# Substitutions in a nanobody directed at a Sulfolobaceae HEAT repeat protein

Target, a HEAT repeat domain-containing protein from Sulfolobaceae (possibly a single domain of it): MEMDKEKVLNILRNSSNLPLDLIRRLLSDKDKDIKHEAWNYVISNVRDKDFLLELLSFHDTGTRYRAWNSVPEFVERGILTLEEVIKRKEHFLEMLKDSNKVVRALSWYVTLKPLLEMNVVSLGEVLSYSPFLCELINSEFHEVVEGVMQEFKITCKFI

Starting nanobody (VHH): QVQLVESGGGLVQAGGSLRLSCAASGSISDFNSMGWYRQAPGKQRELVATILNRGGADYADSVKGRFTISRDNAKNTVYLQMNSLKPEDTAVYYCRHRDFYDGDVLDYWGQGTQVTVSS

Predicted structure:
């Protein structure tokens, strides 16, 4: 039985000890408001290392993106170690070629630079994915591609 | 929901200038694009310019050097400064807001504002 949306949102906003199995389900909810509120709950209330590490390979692409985008904070706060993140870097590298063009663009444009600066990934590893960035040059993400190319001195071959 | 309010259209002589504004209100994400598209009678809607709240701008070739897009992120407002206007720029100009949200693009359009460039 599916819970009423307003009840779910109230529970997420007003609780601090919800079962992690419930949060896991809500992090892939089809309702974007529920999924976002579940993420807000995670940032505010969840310190369980194994759960947060699971989110780095999570099946819902949006939640996985949010998890990787939060890695700098998780490491700075001491919730995750850099070594634990590095062991899982392949899940981020896969986002650089994600079939969802928004996730791919965001991964290149927003998430990548902090992870390079932290040495989670190396520029050499990232450059092997540059064809997937270049695929976006003739899309709605044209300005994103040009910005990333300039930032990291990437050349796209257009023959 | 995002609501878009456009202003600044009108009639102008060739070589003149206009400044369009589009204010976005509602639930605005931390990563979004705003921009302008235009549609002349009998033609397809085409990109004029876009700008990300976090940087880059993109322009159609036909307006490069004449039009400048800018935004005020605190007001969620995008501006299009149109200089050296030509009769070919005559069209209805539509504001577009794209919210890049968990891999979903939430896509909003304004009602359009008429720009008419007389020769």
């Amino acid at each position: 039985m599916e819970m009423d949306k307003e009840k779910v949102l109230n529970i997420l906003r007003n609780s601090s000890n919800l079962p992690l199995d419930l949060i896991r389900r809500l992090l892939s909810d089809k309702d974007k408001d529920i999924k976002h509120e579940a993420w807000n709950y995670v940032i505010s209330n969840v310190r369980d290392k194994d759960f947060l590490l699971e989110l780095l390979s999570f099946h819902d692409t949006g939640t996985r993106y949010r998890a990787w985008n939060s890695v700098p904070e998780f490491v700075e706060r001491g919730i995750l170690t850099l070594e634990e993140v590095i062991k899982r870097k392949e899940h981020f590298l896969e986002m650089l070629k994600d079939s969802n063009k928004v996730v791919r663009a965001l991964s290149w444009y927003v998430t990548l630079k902090p992870l390079l600066e932290m040495n989670v990934v190396s520029l050499g590893e990232v450059l092997s994915y540059s064809p997937f960035l270049c695929e976006l040059i003739n899309s709605e993400f044209h300005e994103v591609v040009e910005g990333v190319m300039q930032e990291f001195k990437i050349t796209c071959k257009f023959i | 929901q995002v609501q878009l309010v456009e202003s600044g259209g009108g009639l102008v002589q060739a070589g003149g200038s206009l400044r369009l504004s589009c204010a976005a209100s509602g639930s605005i994400s931390d990563f979004n694009s705003m921009g302008w598209y235009r549609q002349a009678p009998g033609k397809q809607r085409e990109l004029v310019a876009t700008i990300l709240n976090r940087g880059g701008a993109d322009y159609a070739d036909s307006v490069k050097g004449r039009f400048t897009i800018s935004r005020d992120n605190a007001k969620n407002t995008v501006y299009l400064q149109m200089n050296s206007l030509k009769p070919e720029d005559t069209a209805v100009y539509y504001c577009r807001h794209r919210d890049f949200y968990d891999g979903d693009v939430l896509d909003y359009w304004g009602q359009g504002t008429q720009v008419t460039v007389s020769s």

The site lay mainly on target helices, spanning Lys32–His36, Gly62–Arg66, Val102–Lys113 and His142–Glu151, together with loop residues Glu140 and Phe141. Residues are numbered sequentially along each chain, not by an antibody scheme. All structures and outcomes were computed, and none was confirmed by experiment.

Each mutant was made from the running best and compared with it. Substitutions always refer to the nanobody.

## CDR1 and CDR2

The first mutant combined Phe31→Leu + Leu52→Asp, in CDR1 and CDR2 respectively. The starting design could not be placed reliably on the target, so neither original residue had known contacts. The mutant came out behind in the prediction. Its placement was equally uncertain, leaving no structural explanation, and it was discarded.

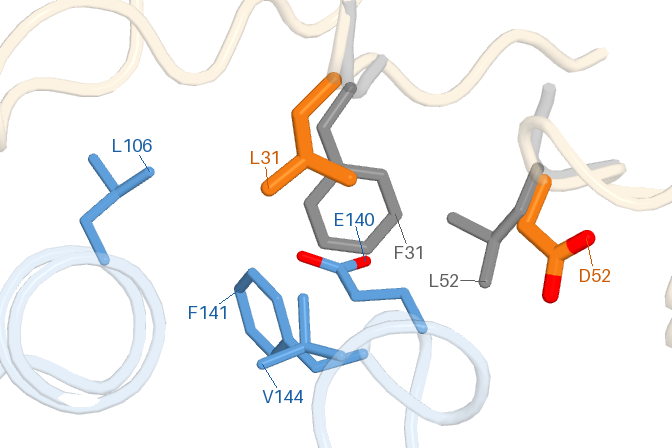
Phe31→Leu + Leu52→Asp near target Leu106, Glu140, Phe141 and Val144, with the old binder overlaid on the new pose, old side chains in gray, new ones in orange and target residues in blue. Throughout, dashed lines are the polar contacts of just the one model drawn; only those that persist from model to model count as bonds in the text.

Asn53→Asp changed another CDR2 residue with no assignable contacts. Predicted affinity rose sharply, and this mutant became the running best. The nanobody now had a defined pose, in which Asp53 hydrogen-bonded to target Tyr109 and packed against it. A carboxylate is a good acceptor for a tyrosine hydroxyl, which may have helped to anchor the loop.

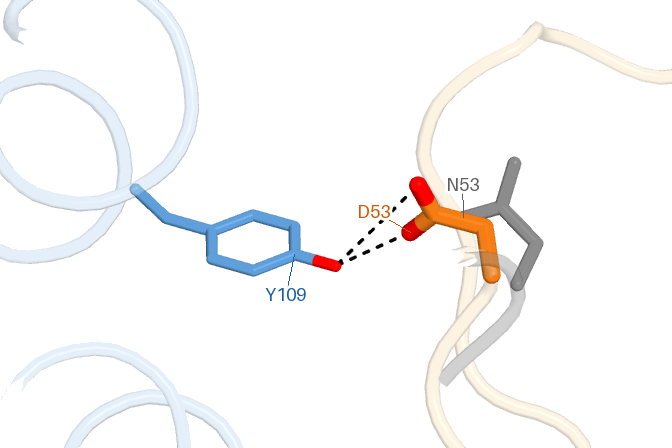
Asn53→Asp beside target Tyr109, with the old binder overlaid on the new pose.

## CDR3 and the neighbouring loops

In Leu52→Met + Tyr101→Thr, the original leucine lay against target Tyr109, Glu143 and Val144, while Tyr101 of CDR3 only grazed target His36. The mutant fell far behind in the prediction and was dropped. It no longer docked convincingly, and the loss could not be apportioned between the substitutions.

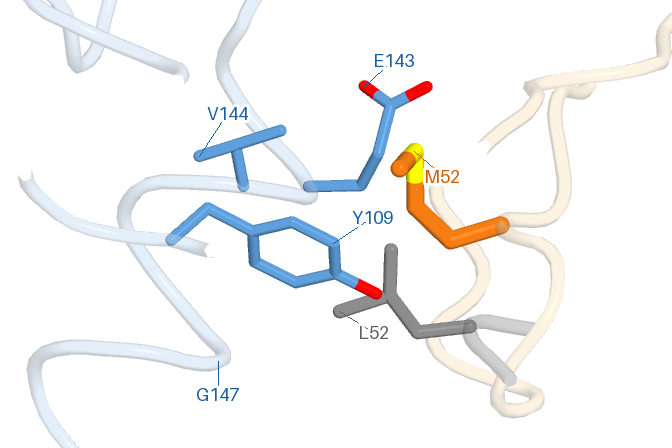
Leu52→Met with target Tyr109, Glu143, Val144 and Gly147.

Phe100→Tyr added a hydroxyl to a CDR3 ring that rested on target Leu106, Tyr109 and Val144. Predicted affinity fell, and Phe100 was retained. The pose shifted, with Tyr100 lying against target Val102 and Phe141 and hydrogen-bonding to Glu140. Nanobody Tyr101 and Asp102 found new partners, but Ser33 lost its contact with target Glu143, and Asp53 lost its hydrogen bond to Tyr109. The hydroxyl probably suited the largely nonpolar patch poorly and reached a polar partner at the expense of the original arrangement.

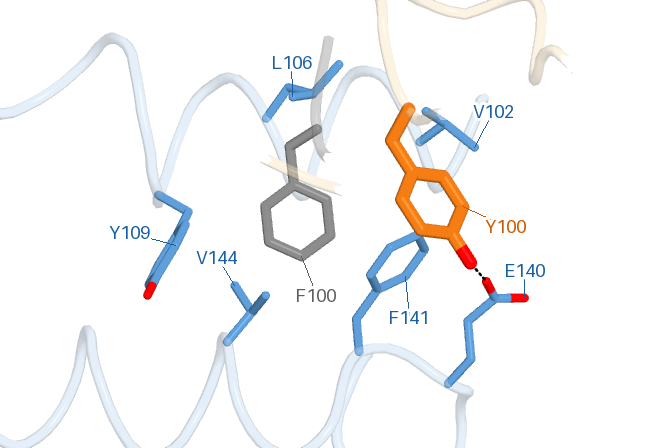
Phe100→Tyr among target Val102, Leu106, Tyr109, Glu140, Phe141 and Val144.

Arg98→Ser replaced a CDR3 residue that formed salt bridges with target Glu140 and Glu143 and a hydrogen bond to the Glu140 backbone. The prediction put this mutant far behind, and it was not kept. No reliable pose remained. Serine presumably lacked both the reach and the positive charge to engage this acidic patch.

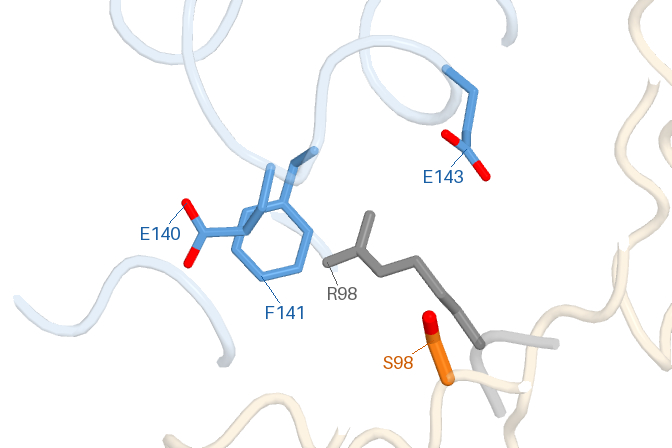
Arg98→Ser near target Glu140, Phe141 and Glu143.

The next mutant carried Phe31→His + Gly103→Phe. Phe31 had packed against target Tyr109 and Val110, whereas Gly103 of CDR3 made only glancing contact with target Tyr65, Val102 and Leu106. The pair came out ahead in the prediction and entered the running best. His31 kept the Val110 contact, and Phe103 settled against target Gly62, Tyr65 and Arg66. Nanobody Arg54 gained a backbone hydrogen bond to Tyr109 and packed against target Lys113 despite their like charges, while Asp102 lost a backbone hydrogen bond to Arg66. The new ring plausibly covered surface that glycine had left open, but neither substitution was tested alone, so the gain belonged to the pair.

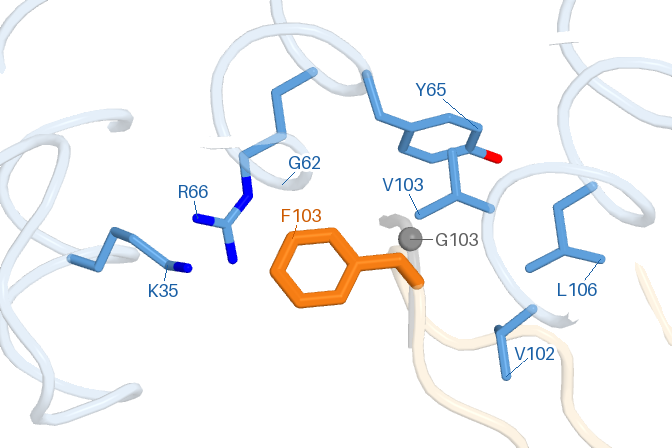
Gly103→Phe with target Gly62, Tyr65, Arg66 and nearby residues.

## Along the CDR2 face

Leu52→Asn put a polar residue of similar size where leucine now contacted target Tyr109 and Glu143. Predicted affinity dropped steeply, so leucine stayed. Asn52 merely brushed Tyr109, Glu143 and Gly147. Nanobody Tyr101 gained a backbone hydrogen bond to target Tyr65, but Arg54 lost its backbone bond to Tyr109 and its contact with Lys113. The snug nonpolar fit of leucine had probably supported the neighbouring part of CDR2 as well.

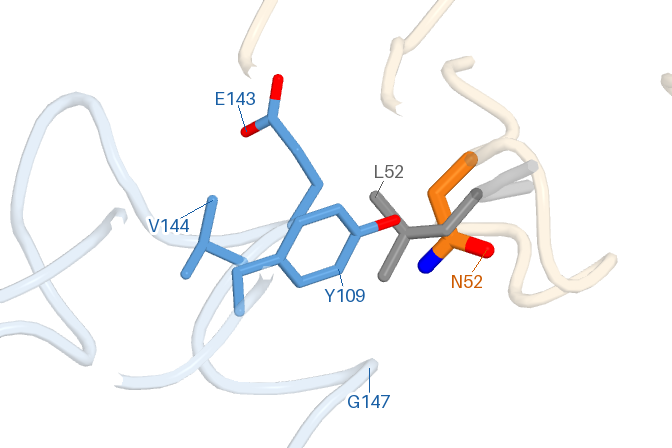
Leu52→Asn with target Tyr109, Glu143, Val144 and Gly147.

Ala57→Gly removed the methyl group from a residue whose backbone hydrogen-bonded to target Gln150. The mutant came out about level in the prediction and was not adopted. Gly57 made the same bond, as expected for a contact that needs no side chain.

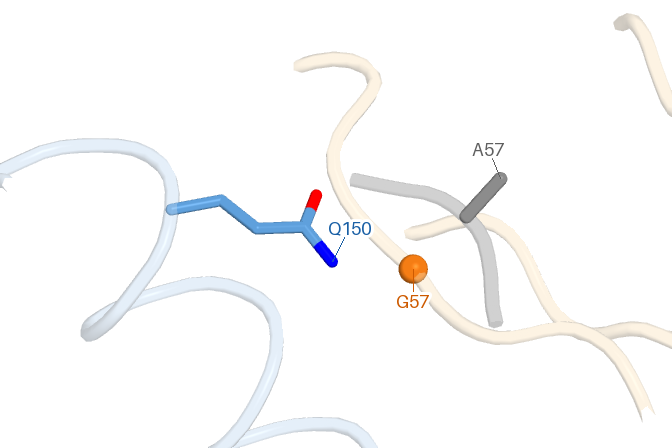
Ala57→Gly beside target Gln150.

Ala57→Thr placed a larger, branched side chain at the same backbone contact with Gln150. Predicted affinity rose, and Thr57 was carried forward. The hydrogen bond persisted and nothing new appeared, so the contacts did not explain the gain. Threonine favors an extended backbone and may have steadied this segment.

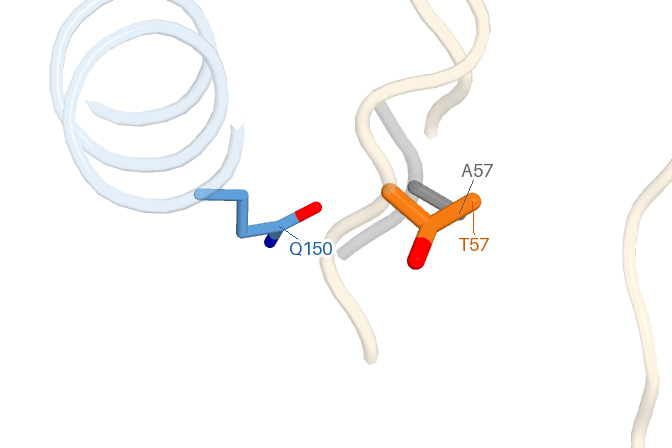
Ala57→Thr beside target Gln150.

## Charged contacts and position 52

Asp104→Gly removed a CDR3 carboxylate that formed a salt bridge with target Lys32. This mutant came out far behind in the prediction and was set aside. Gly104 only skimmed target Val102, and nanobody Tyr101 no longer packed against His36. Loss of the charge pair, perhaps with added flexibility, probably loosened this end of the loop.

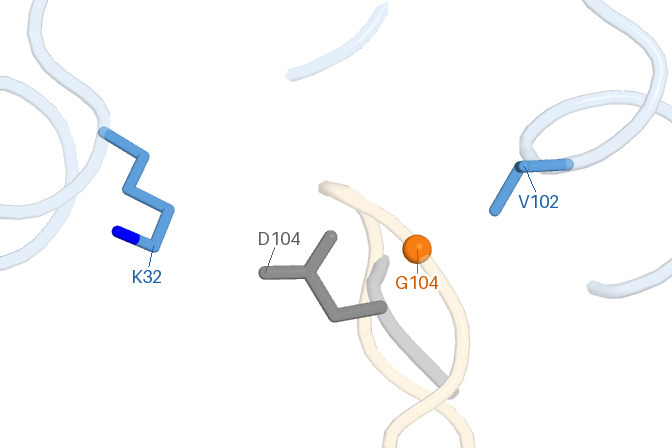
Asp104→Gly with target Lys32 and Val102.

Leu52→Gln + Asp104→Thr altered both the residue packed against target Tyr109 and Glu143 and the partner of target Lys32. Predicted affinity fell heavily, and neither substitution was kept. The model found no dependable placement. Either change could have contributed, since both positions had already proved sensitive individually.

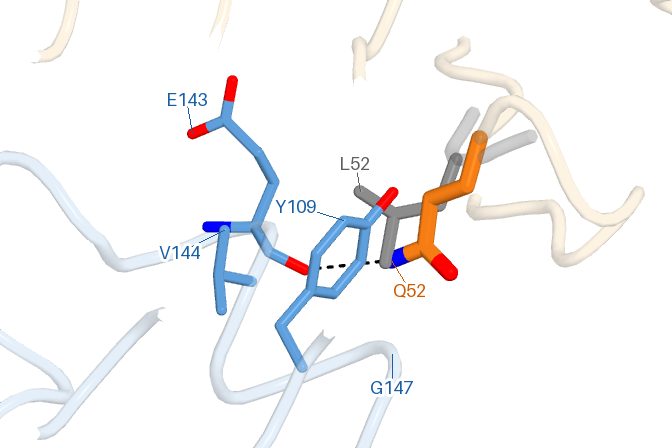
Leu52→Gln with target Tyr109, Glu143, Val144 and Gly147.

Arg54→Asp + Asp58→Gly changed two charged CDR2 residues. Arg54 had hydrogen-bonded to target Tyr109, packed against Tyr109 and Lys113, and formed a salt bridge with Glu151. Asp58 had hydrogen-bonded to target His142 while lying near the like-charged Glu146. The mutant finished far behind in the prediction, leaving the running best unchanged. Asp54 now sat close to the negative charge of Glu151, and Gly58 had no stable contact. Nanobody His31, Asn32 and Thr50 gained contacts, but Asp53 and Val105 lost their packing against Tyr109 and Phe141, respectively. Turning an attraction into a repulsion at Glu151 was a likely cost, although it could not be separated from the loss of the His142 bond.

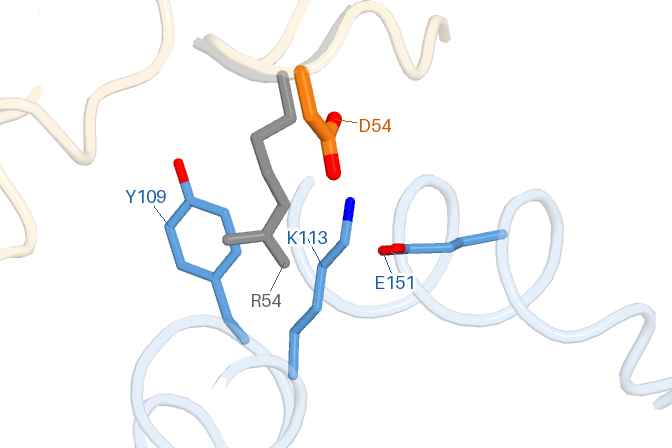
Arg54→Asp with target Tyr109, Lys113 and Glu151.

Arg98→Asn + Asp104→Val neutralized two CDR3 residues. Arg98 had been paired with target Glu143 and bonded to the Glu140 backbone, and Asp104 had been paired with Lys32. The result was a large fall in predicted affinity, and the mutant was discarded. Asn98 made no lasting contact, Val104 only grazed target Leu106, and nanobody Asp58 no longer lay near Glu146. As with the earlier single substitutions, the missing salt bridges were the probable cause.

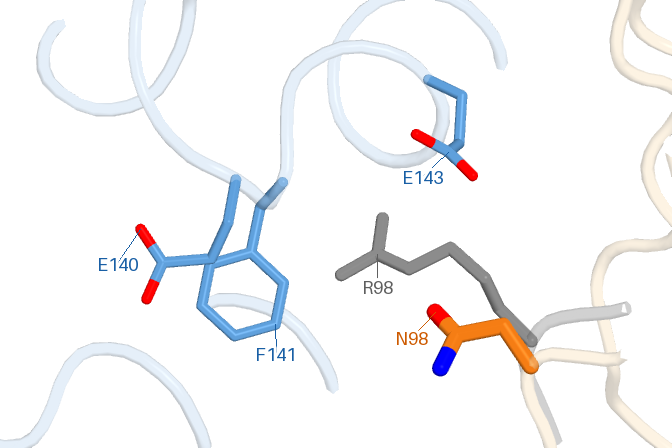
Arg98→Asn near target Glu140, Phe141 and Glu143.

Leu52→Met was then tested alone, again at the contact with target Tyr109 and Glu143. It came out behind in the prediction and was not retained. Met52 kept both partners and also reached Val144, but nanobody Phe100 lost its packing against Tyr109. The longer, unbranched chain may have disturbed the fit of that neighbouring ring, suggesting that shape mattered as well as hydrophobicity.

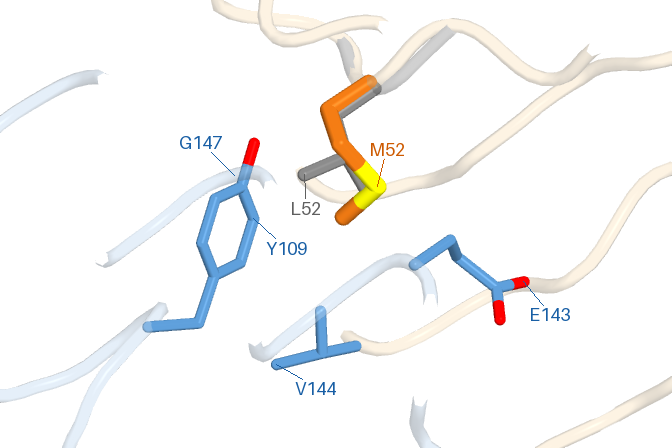
Leu52→Met with target Tyr109, Glu143, Val144 and Gly147.

Leu52→Tyr introduced an aromatic ring against the same Tyr109 and Glu143 surface. Predicted affinity fell sharply, and leucine was kept. The nanobody lost its defined pose, probably because the ring was too bulky for a space that suited leucine.

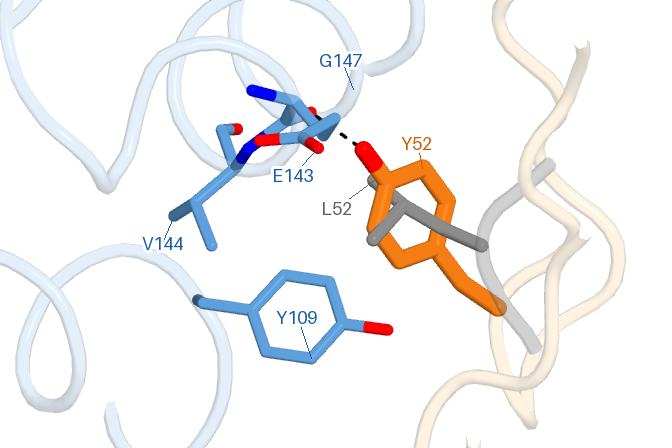
Leu52→Tyr with target Tyr109, Glu143, Val144 and Gly147.

## The complete interface

The best design overall carried Phe31→His + Asn53→Asp + Ala57→Thr + Gly103→Phe. It came out far ahead of the starting nanobody in the prediction and had a confidently modelled interface.

Final nanobody: QVQLVESGGGLVQAGGSLRLSCAASGSISDHNSMGWYRQAPGKQRELVATILDRGGTDYADSVKGRFTISRDNAKNTVYLQMNSLKPEDTAVYYCRHRDFYDFDVLDYWGQGTQVTVSS

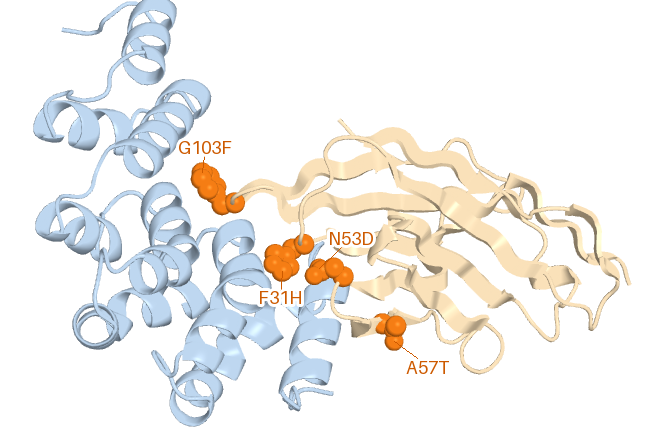
The final complex, with the target in pale blue, the nanobody in pale orange and side chains that differ from the start as orange spheres.

The predictions favored a closely fitted core around target Tyr109. It called for a compact, branched, nonpolar leucine at nanobody position 52, a hydrogen-bond-accepting aspartate at 53, and a phenylalanine at 100 against target Leu106, Tyr109 and Val144. Beyond this core, His31 on target Val110 and Phe103 on Gly62, Tyr65 and Arg66 were favored as a pair. Threonine was preferred at 57, although its bond to Gln150 came from the backbone.

Around the core, the predictions favored complementary charges: a long, positive Arg98 for the target's Glu140–Glu143 patch and a negative Asp104 for Lys32. Arg54 facing Glu151 and Asp58 facing His142 were supported only jointly. Ser33, Tyr101, Asp102 and Val105 completed the modelled interface but were never varied alone. The changes to avoid, according to the predictions, were polar, longer or bulkier residues at 52, a ring hydroxyl at 100, and loss of the charge at 98 or 104.